# A minibinder against UPF0237 protein HMPREF1143_1100

A lone tyrosine stands out among the valines, isoleucines and threonines on the β-sheet face of the target, UPF0237 protein HMPREF1143_1100 from Bacillota. An 87-residue helical minibinder lies across this face. All structures and changes in binding described here come from computation, not measurement.

Target sequence: MNAVVTVVGKDMVGIIHKVSGKLLEHNLNILDINQSVVGDYFTMIMLIDITNIGENFEKLCSEFDEIGKEIGQKIIIQHENLFNAMHTI

Starting binder: SEEEKEEEALKKAKEAFERQKERLYKLAEEHMPEAYEAFKRLFATLEKLAEEYIEEGEIIMPLLLFELLYNFAKKMERRIEEKIAKQ

Folding the sequences together gives this model.
Amino acid sequence: MNAVVTVVGKDMVGIIHKVSGKLLEHNLNILDINQSVVGDYFTMIMLIDITNIGENFEKLCSEFDEIGKEIGQKIIIQHENLFNAMHTI
Amino acid sequence: SEEEKEEEALKKAKEAFERQKERLYKLAEEHMPEAYEAFKRLFATLEKLAEEYIEEGEIIMPLLLFELLYNFAKKMERRIEEKIAKQ
Repeated sequence: MNAVVTVVGKDMVGIIHKVSGKLLEHNLNILDINQSVVGDYFTMIMLIDITNIGENFEKLCSEFDEIGKEIGQKIIIQHENLFNAMHTI
Repeated sequence: SEEEKEEEALKKAKEAFERQKERLYKLAEEHMPEAYEAFKRLFATLEKLAEEYIEEGEIIMPLLLFELLYNFAKKMERRIEEKIAKQ
């Protein structure tokens, strides 16, 4: 089960710490990170193993929205693991 | 000029991402159709964000976004290829 977290905004101290710290609180493993800073801009995309999230995904989304407001970053989290087709006839 | 070089770099980064995205889509649609649908949603959202920056007259942020997307798509292609090779 995976999610993708994207962080975009003005560069500032502690962005990675805040985001990764939240993932640690939920015991989630980071599978891949791509991150760049050029000029004043920060971008990052993370592939996350959310197998252990259980019922807490909506809480995680809310917490990332709050972190985004706190640190002035746009944070987008998207479920990758909603890919199983459920066919009803 | 430096701005002209930056605009050319943006155009090249967008084109490179679009080519890499199509490679990933073809592979994912065939081998991991659930992931294919997820990639389409992911890329649509982030491409729209990049285009919004372009419409605002930005060059560097959308350049970074397309490079980020390119690298991510390339890594995802490799992950799928590795899964196929283990079969």

On binder helix 2, Leu42, Thr45, Leu46 and Leu49 meet target Val4, Ile76, Thr6 and Lys74, respectively. Helix 3 runs from the target's Tyr41, past its Ile45, to its polar Asp32 and Asn34. Each variant makes one mutation in the baseline, the best binder so far.

## 1. p.Leu42Glu

Binder Leu42, which rests against target Val4, becomes glutamate. The variant is predicted to bind far worse, and no reliable binding position emerges. The likely cost is burying a charge against a nonpolar part of the sheet.

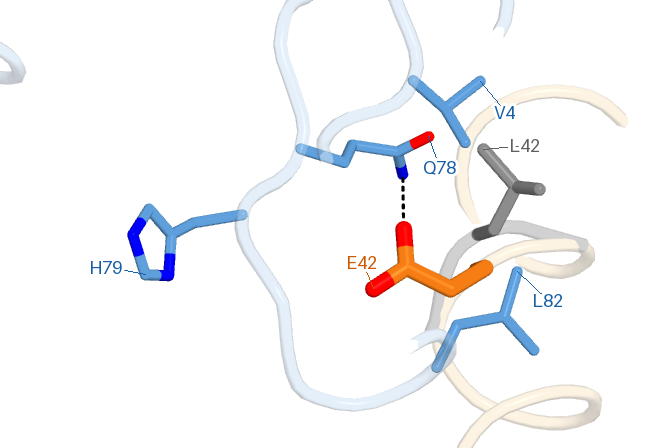
Close-up of p.Leu42Glu, with the old side chain in gray, the new one in orange, and target Val4, Gln78, His79 and Leu82 in blue. Throughout, dashed lines are the polar contacts of just the one model drawn; the description keeps to bonds found in a majority of the models.

## 2. p.Arg41Phe

Phenylalanine replaces Arg41, a helix 2 residue that only grazes target Gln78. Predicted affinity falls. The ring meets target Glu80 and Phe83, and neighbouring binder residues gain contact with target Phe83 and Met86. These gains do not explain the result, but a positive side chain may suit acidic Glu80 better than a ring does.

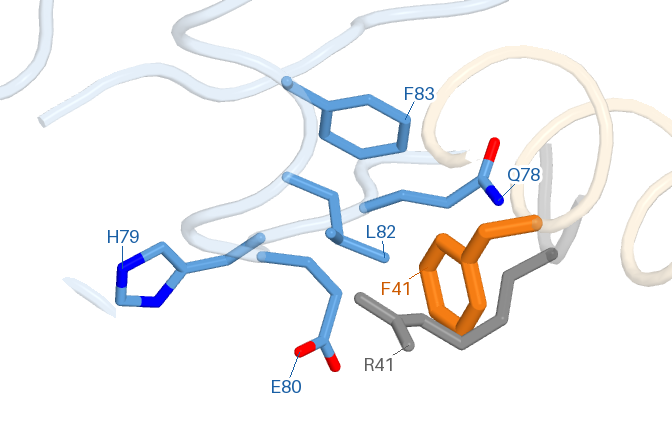
The p.Arg41Phe mutation beside target Gln78, Glu80 and Phe83.

## 3. p.Leu42Phe

Binder Leu42, over target Val4, is exchanged for a larger, aromatic side chain. This variant is predicted to bind worse. Phe42 keeps Val4 and also reaches target Ile45 and Gln78. Together with the glutamate result, this suggests that the position needs a suitable shape as well as nonpolar character.

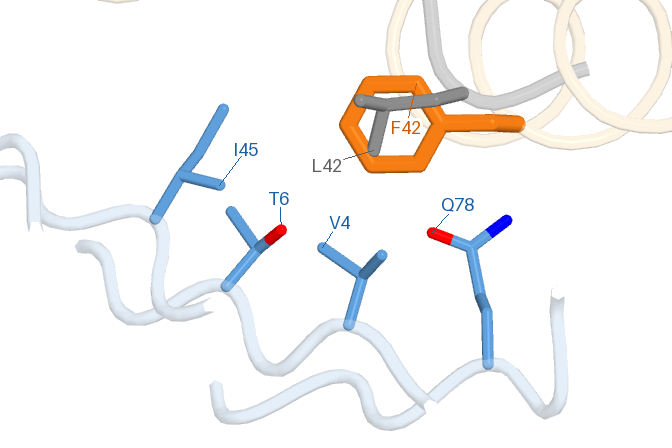
Target Val4, Thr6, Ile45 and Gln78 around p.Leu42Phe.

## 4. p.Phe72Glu

Glutamate takes the place of Phe72, whose ring extends from helix 3 onto target Ile45. The mutation is predicted to be severely damaging, and the binder cannot be placed with confidence. A carboxylate here probably gives up both hydrophobic contact and its own hydration.

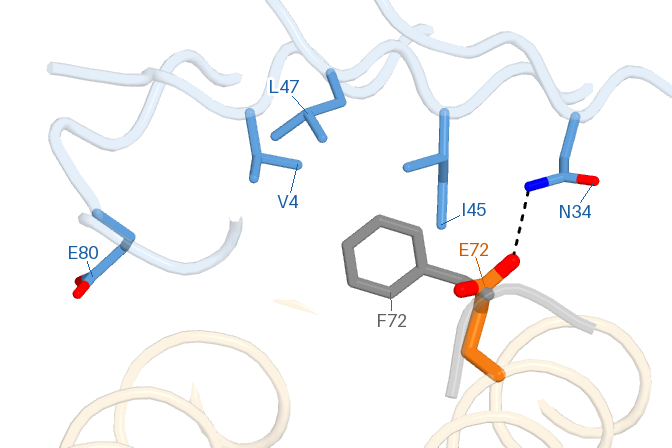
The p.Phe72Glu mutation with target Val4, Asn34, Ile45 and Leu47.

## 5. p.Leu64Val

Leu64 on helix 3 sits among target Val38, Tyr41 and Thr43, and is shortened to valine. Predicted affinity rises, and this variant becomes the baseline. Val64 retains Val38 and Thr43 but leaves Tyr41, while the distant binder Ala35 meets target Ala85. A compact side chain may let the whole binder settle differently on the sheet.

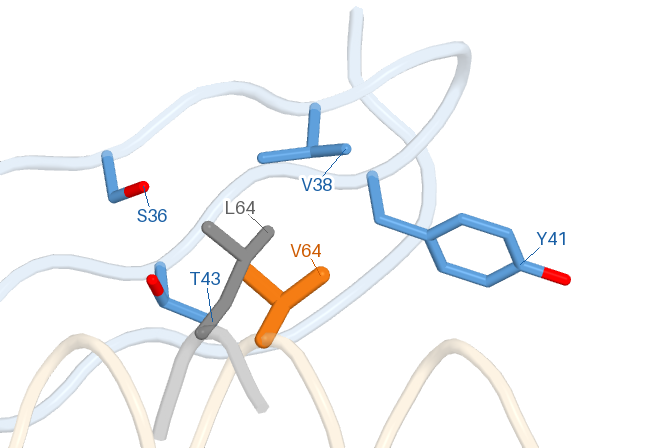
Target Ser36, Val38, Tyr41 and Thr43 around p.Leu64Val.

## 6. p.Arg79Ile

In the new baseline, Arg79 on helix 3 forms a salt bridge with target Asp32 and touches Met86. Its mutation to isoleucine is predicted to be tolerated, without a gain, so the baseline stands. Ile79 keeps the Met86 contact but loses the bridge, which may be worth little because water competes for both charges.

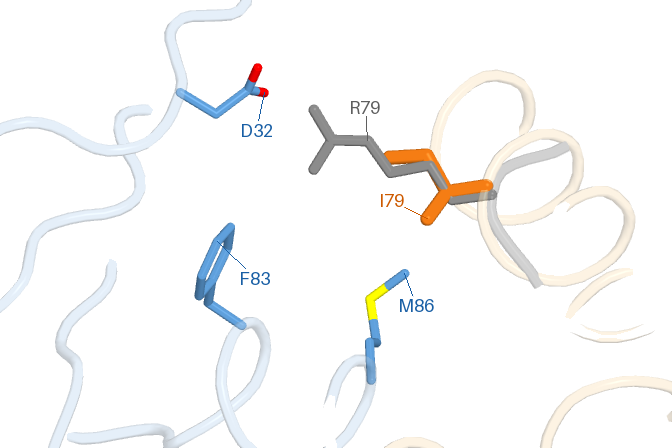
The p.Arg79Ile mutation near target Asp32, Phe83 and Met86.

## 7. p.Leu46Phe

Leu46, the helix 2 residue covering target Thr6, becomes phenylalanine. This is expected to reduce affinity greatly. The ring keeps Thr6 and adds target Ile76; elsewhere, binder Phe39 gains target Met86 and binder Ala35 leaves target Ala85. The larger side chain may disturb the way the helix lies on the sheet.

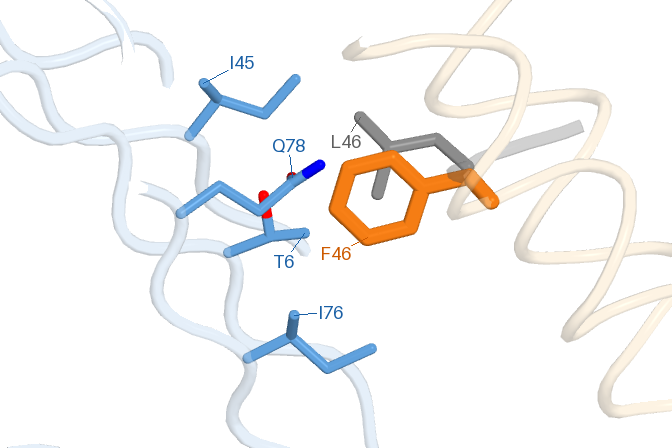
Target Thr6, Ile45, Ile76 and Gln78 around p.Leu46Phe.

## 8. p.His31Arg

Arginine replaces His31 on helix 1, which just brushes target Ile89. Predicted affinity is essentially unchanged, and histidine stays. Arg31 is equally marginal to the interface, which probably accounts for the result. Binder Ala35 loses target Ala85 here too, so that contact appears dispensable.

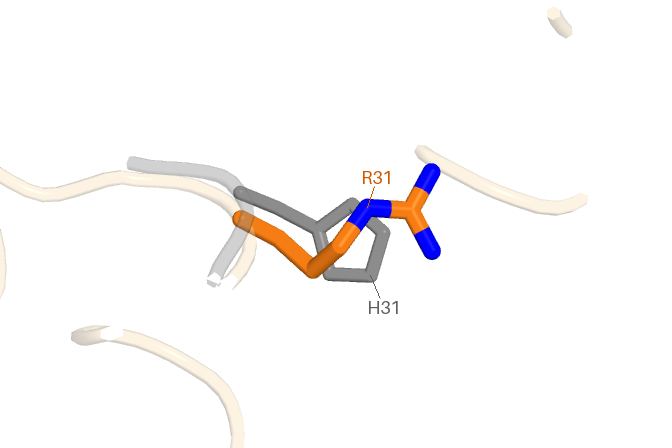
The p.His31Arg mutation, with no target residue near enough to be drawn.

## 9. p.Leu46Met

Binder Leu46, against target Thr6, is changed to the longer, unbranched methionine. Predicted affinity falls steeply. Like phenylalanine, Met46 touches target Thr6 and Ile76, while binder Met32 and Ala35 lose target Ile89 and Ala85, respectively. Both replacements are hydrophobic and reach farther than leucine, so leucine's shorter, branched shape seems to be what matters.

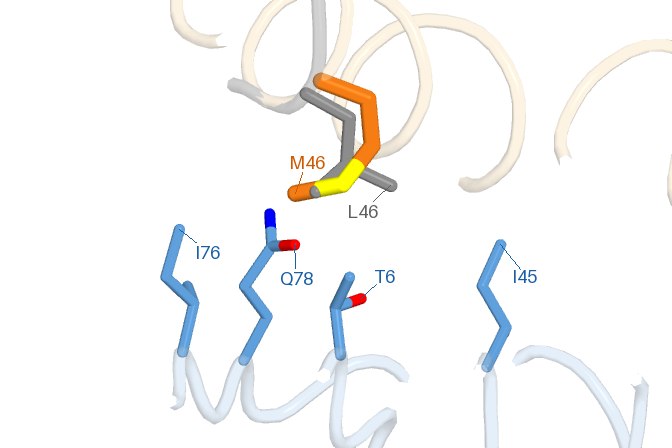
The p.Leu46Met mutation with target Thr6, Ile45, Ile76 and Gln78.

## 10. p.Ile80Val

Ile80 on helix 3 leans on target Met86, and valine trims it by a methyl group. The variant is predicted to bind about as well as the baseline and is not carried forward. Val80 hardly reaches Met86, and binder Met32 leaves target Ile89. Close packing at this end of the interface appears to be optional.

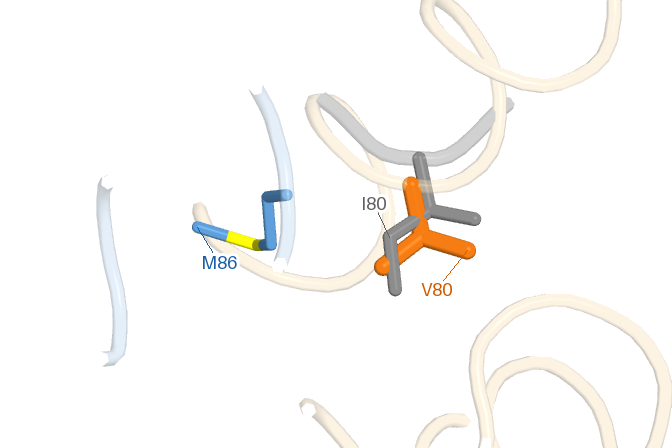
Target Met86 beside p.Ile80Val.

## 11. p.Phe72Leu

Leucine replaces binder Phe72, which in this baseline contacts target Ile45, Leu47 and Leu82. The mutation is expected to reduce affinity. Leu72 holds only Ile45, and contacts shift along the helix, with binder Val64 trading target Val38 and Thr43 for Tyr41. Leucine is probably too small to span the patch that the ring covers.

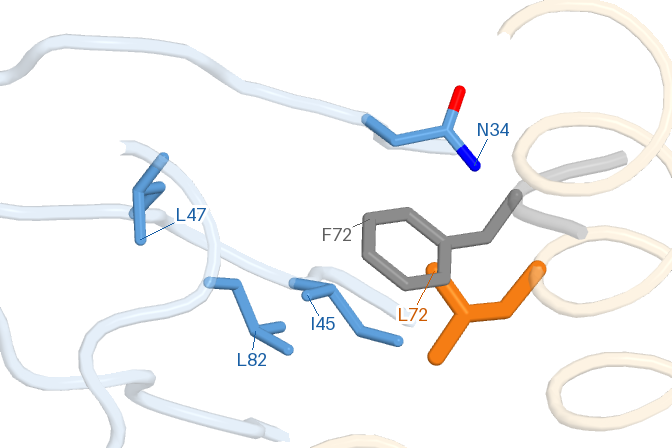
Target Asn34, Ile45, Leu47 and Leu82 around p.Phe72Leu.

## 12. p.Ile80Pro

Binder Ile80, in contact with target Met86, becomes proline. This variant is predicted to bind much worse, and the arrangement of its complex is uncertain. Since valine is tolerated here, the likely cause lies in the backbone: proline lacks the amide hydrogen needed for helical hydrogen bonding and could distort helix 3.

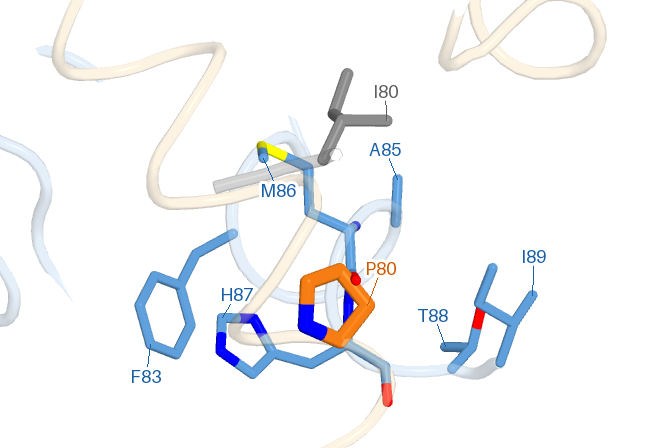
The p.Ile80Pro variant laid onto the baseline's pose, near target Phe83, Met86 and Ile89.

## 13. p.Phe72Val

The ring of binder Phe72, lying on target Ile45, Leu47 and Leu82, gives way to a small, β-branched valine. Predicted affinity falls. Val72 touches target Asn34 instead of the hydrophobic patch, and binder Met32 and Lys83 both lose target Met86. As with leucine, insufficient reach is a plausible cause.

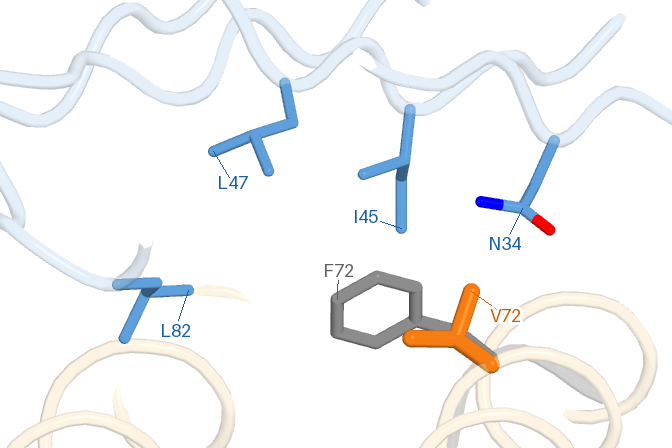
The p.Phe72Val mutation among target Asn34, Ile45, Leu47 and Leu82.

## 14. p.Glu34Ile

Glu34 on helix 2, in glancing contact with target Ala85, becomes isoleucine. Predicted affinity holds level, and the baseline is kept. Ile34 sits more fully against Ala85, while other contacts come and go: binder Phe39 gains target Met86, for example, and binder Thr45 loses target Ile76. These changes may roughly cancel.

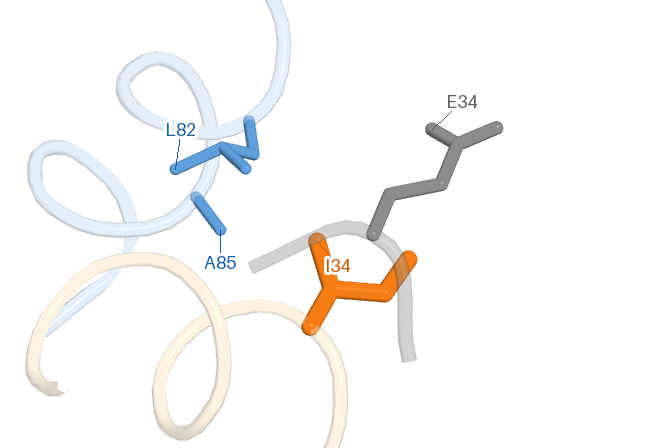
Target Leu82 and Ala85 next to p.Glu34Ile.

## 15. p.Lys83Phe

Binder Lys83 on helix 3 hydrogen-bonds to the backbone of target Met86 and lies along Met86, His87 and Ile89. Phenylalanine in its place is predicted to be tolerated but no better, so lysine remains. The ring touches only Met86 and cannot form the hydrogen bond. The lysine's hold on the target's C-terminus therefore seems replaceable.

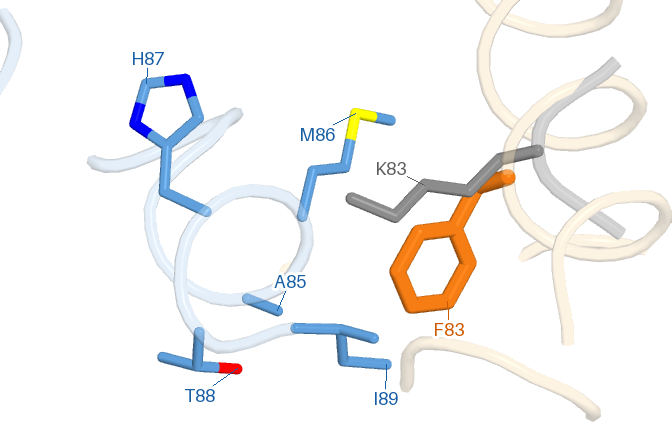
The p.Lys83Phe mutation beside target Met86, His87, Thr88 and Ile89.

## 16. p.Thr45Leu

Leucine is substituted for Thr45 on helix 2, which touches target Ile76 and Gln78 and hydrogen-bonds to the latter. The mutation is predicted to be damaging. Leu45 still meets Gln78 but loses both the bond and Ile76. A small side chain with a hydroxyl probably suits the glutamine's amide better than a larger hydrocarbon does.

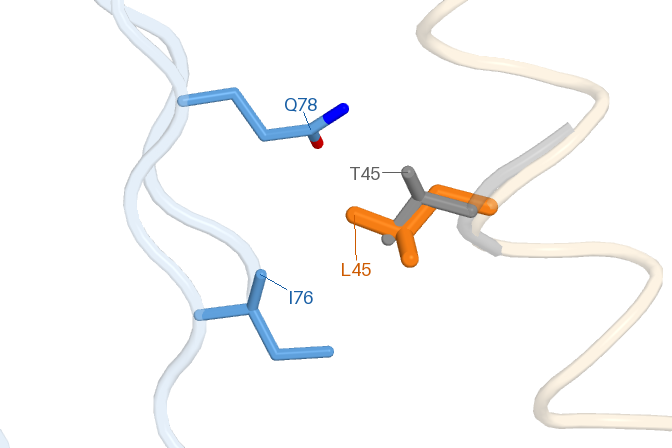
Target Ile76 and Gln78 alongside p.Thr45Leu.

## 17. p.Phe72Ala

Alanine removes the ring with which binder Phe72 covers target Ile45, Leu47 and Leu82. The variant is predicted to bind worse. Ala72 scarcely reaches Ile45, and new contacts elsewhere, such as binder Leu65 with target Val8, do not make up the difference. All the smaller nonpolar replacements point to a need for a broad side chain here.

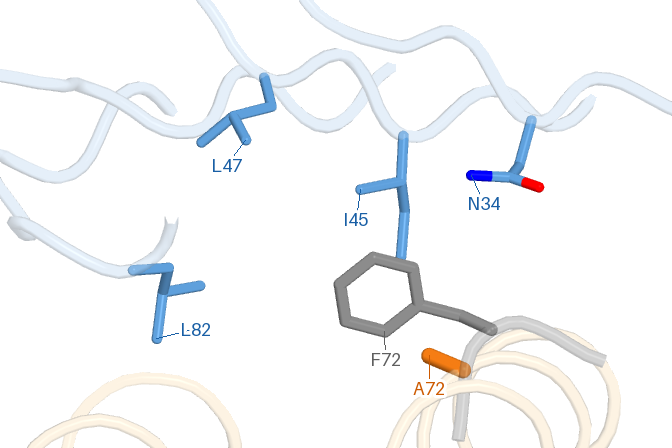
The p.Phe72Ala mutation with target Asn34, Ile45, Leu47 and Leu82.

## 18. p.Glu67Ile

Glu67 on helix 3, which only skims target Val38, becomes isoleucine. The mutation is expected to enhance affinity and joins Val64 in the baseline. Ile67 rests against Val38, probably a better match for that nonpolar residue than a carboxylate. Other contacts also rearrange: binder Val64 exchanges target Thr43 for Tyr41, and binder Leu49 takes over target Ile76 from binder Thr45.

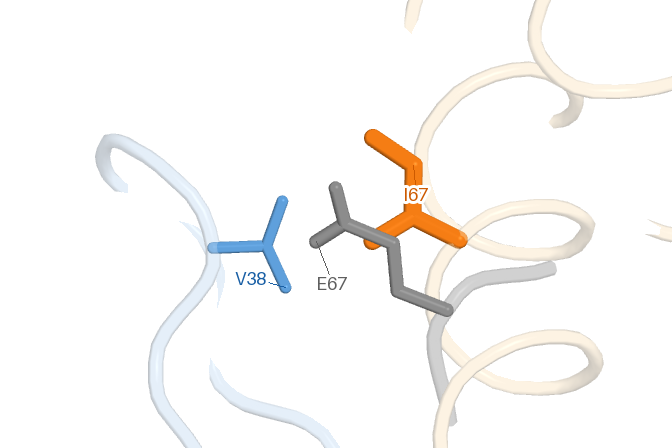
Target Val38 beside p.Glu67Ile.

## 19. p.Met61Lys

Lysine replaces Met61, which reaches from helix 3 to target Val8 and Tyr41. Predicted affinity falls sharply, so methionine is retained. Lys61 keeps Tyr41 but loses Val8, and binder Val64 and Ile67 come away from target Tyr41 and Val38, respectively. Although lysine is also long and flexible, its charged tip is probably a poor fit beside Val8.

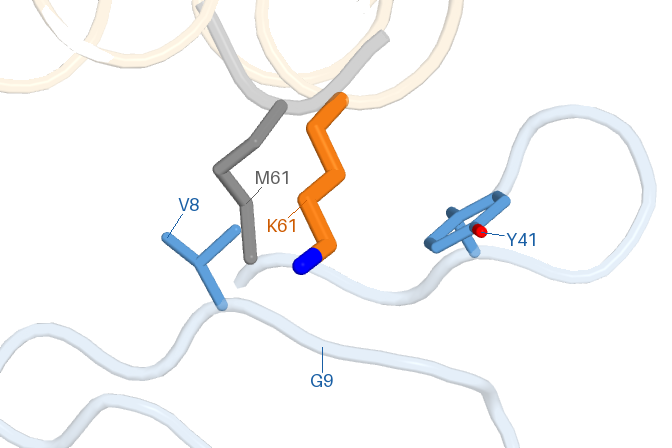
The p.Met61Lys mutation with target Val8, Gly9 and Tyr41.

## The resulting design

The best design carries p.Leu64Val and p.Glu67Ile, and is predicted to bind far better than the starting binder. Its interface is modelled with confidence, and both mutations lie on helix 3, facing target Val38 and Tyr41.

Final binder: SEEEKEEEALKKAKEAFERQKERLYKLAEEHMPEAYEAFKRLFATLEKLAEEYIEEGEIIMPLVLFILLYNFAKKMERRIEEKIAKQ

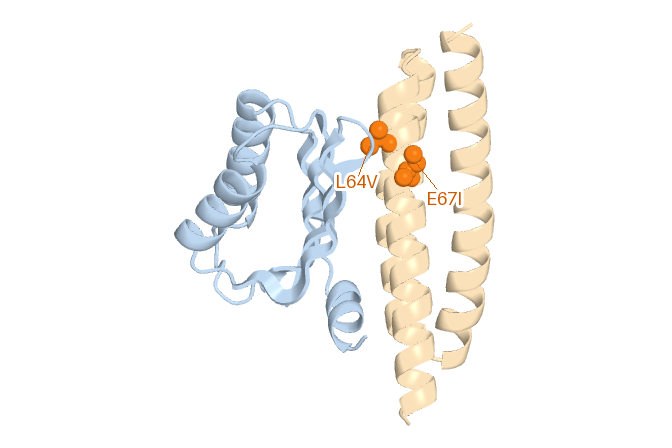
The whole final complex, with the target in pale blue, the binder in pale orange, and the side chains from p.Leu64Val and p.Glu67Ile as orange spheres.

## What this target wants from a binder

The predictions favor a hydrophobic face closely fitted to the target's sheet. It rests on binder Leu42 against target Val4, Leu46 against Thr6, Met61 against Val8 and Tyr41, and Phe72 against Ile45. Size preferences are local: positions 42 and 46 favor leucine over the longer-reaching side chains tried, whereas position 72 favors the aromatic ring over smaller ones. Near target Val38 and Tyr41, the preference is for a compact valine at binder position 64 and a nonpolar isoleucine at 67.

Beside this core, the predictions favor polar partners for polar target residues. Binder Thr45 hydrogen-bonds to target Gln78, and binder Arg41 forms a salt bridge with target Glu80 in the final model. Binder positions 31, 34, 79, 80 and 83 each accept a substitution with little predicted effect.

The changes to avoid, by these predictions, are glutamate at binder position 42 or 72, lysine at 61 and proline within helix 3. Bulk added merely to touch more of the target is also risky, since larger side chains at 42 and 46 gain contacts yet lower predicted affinity.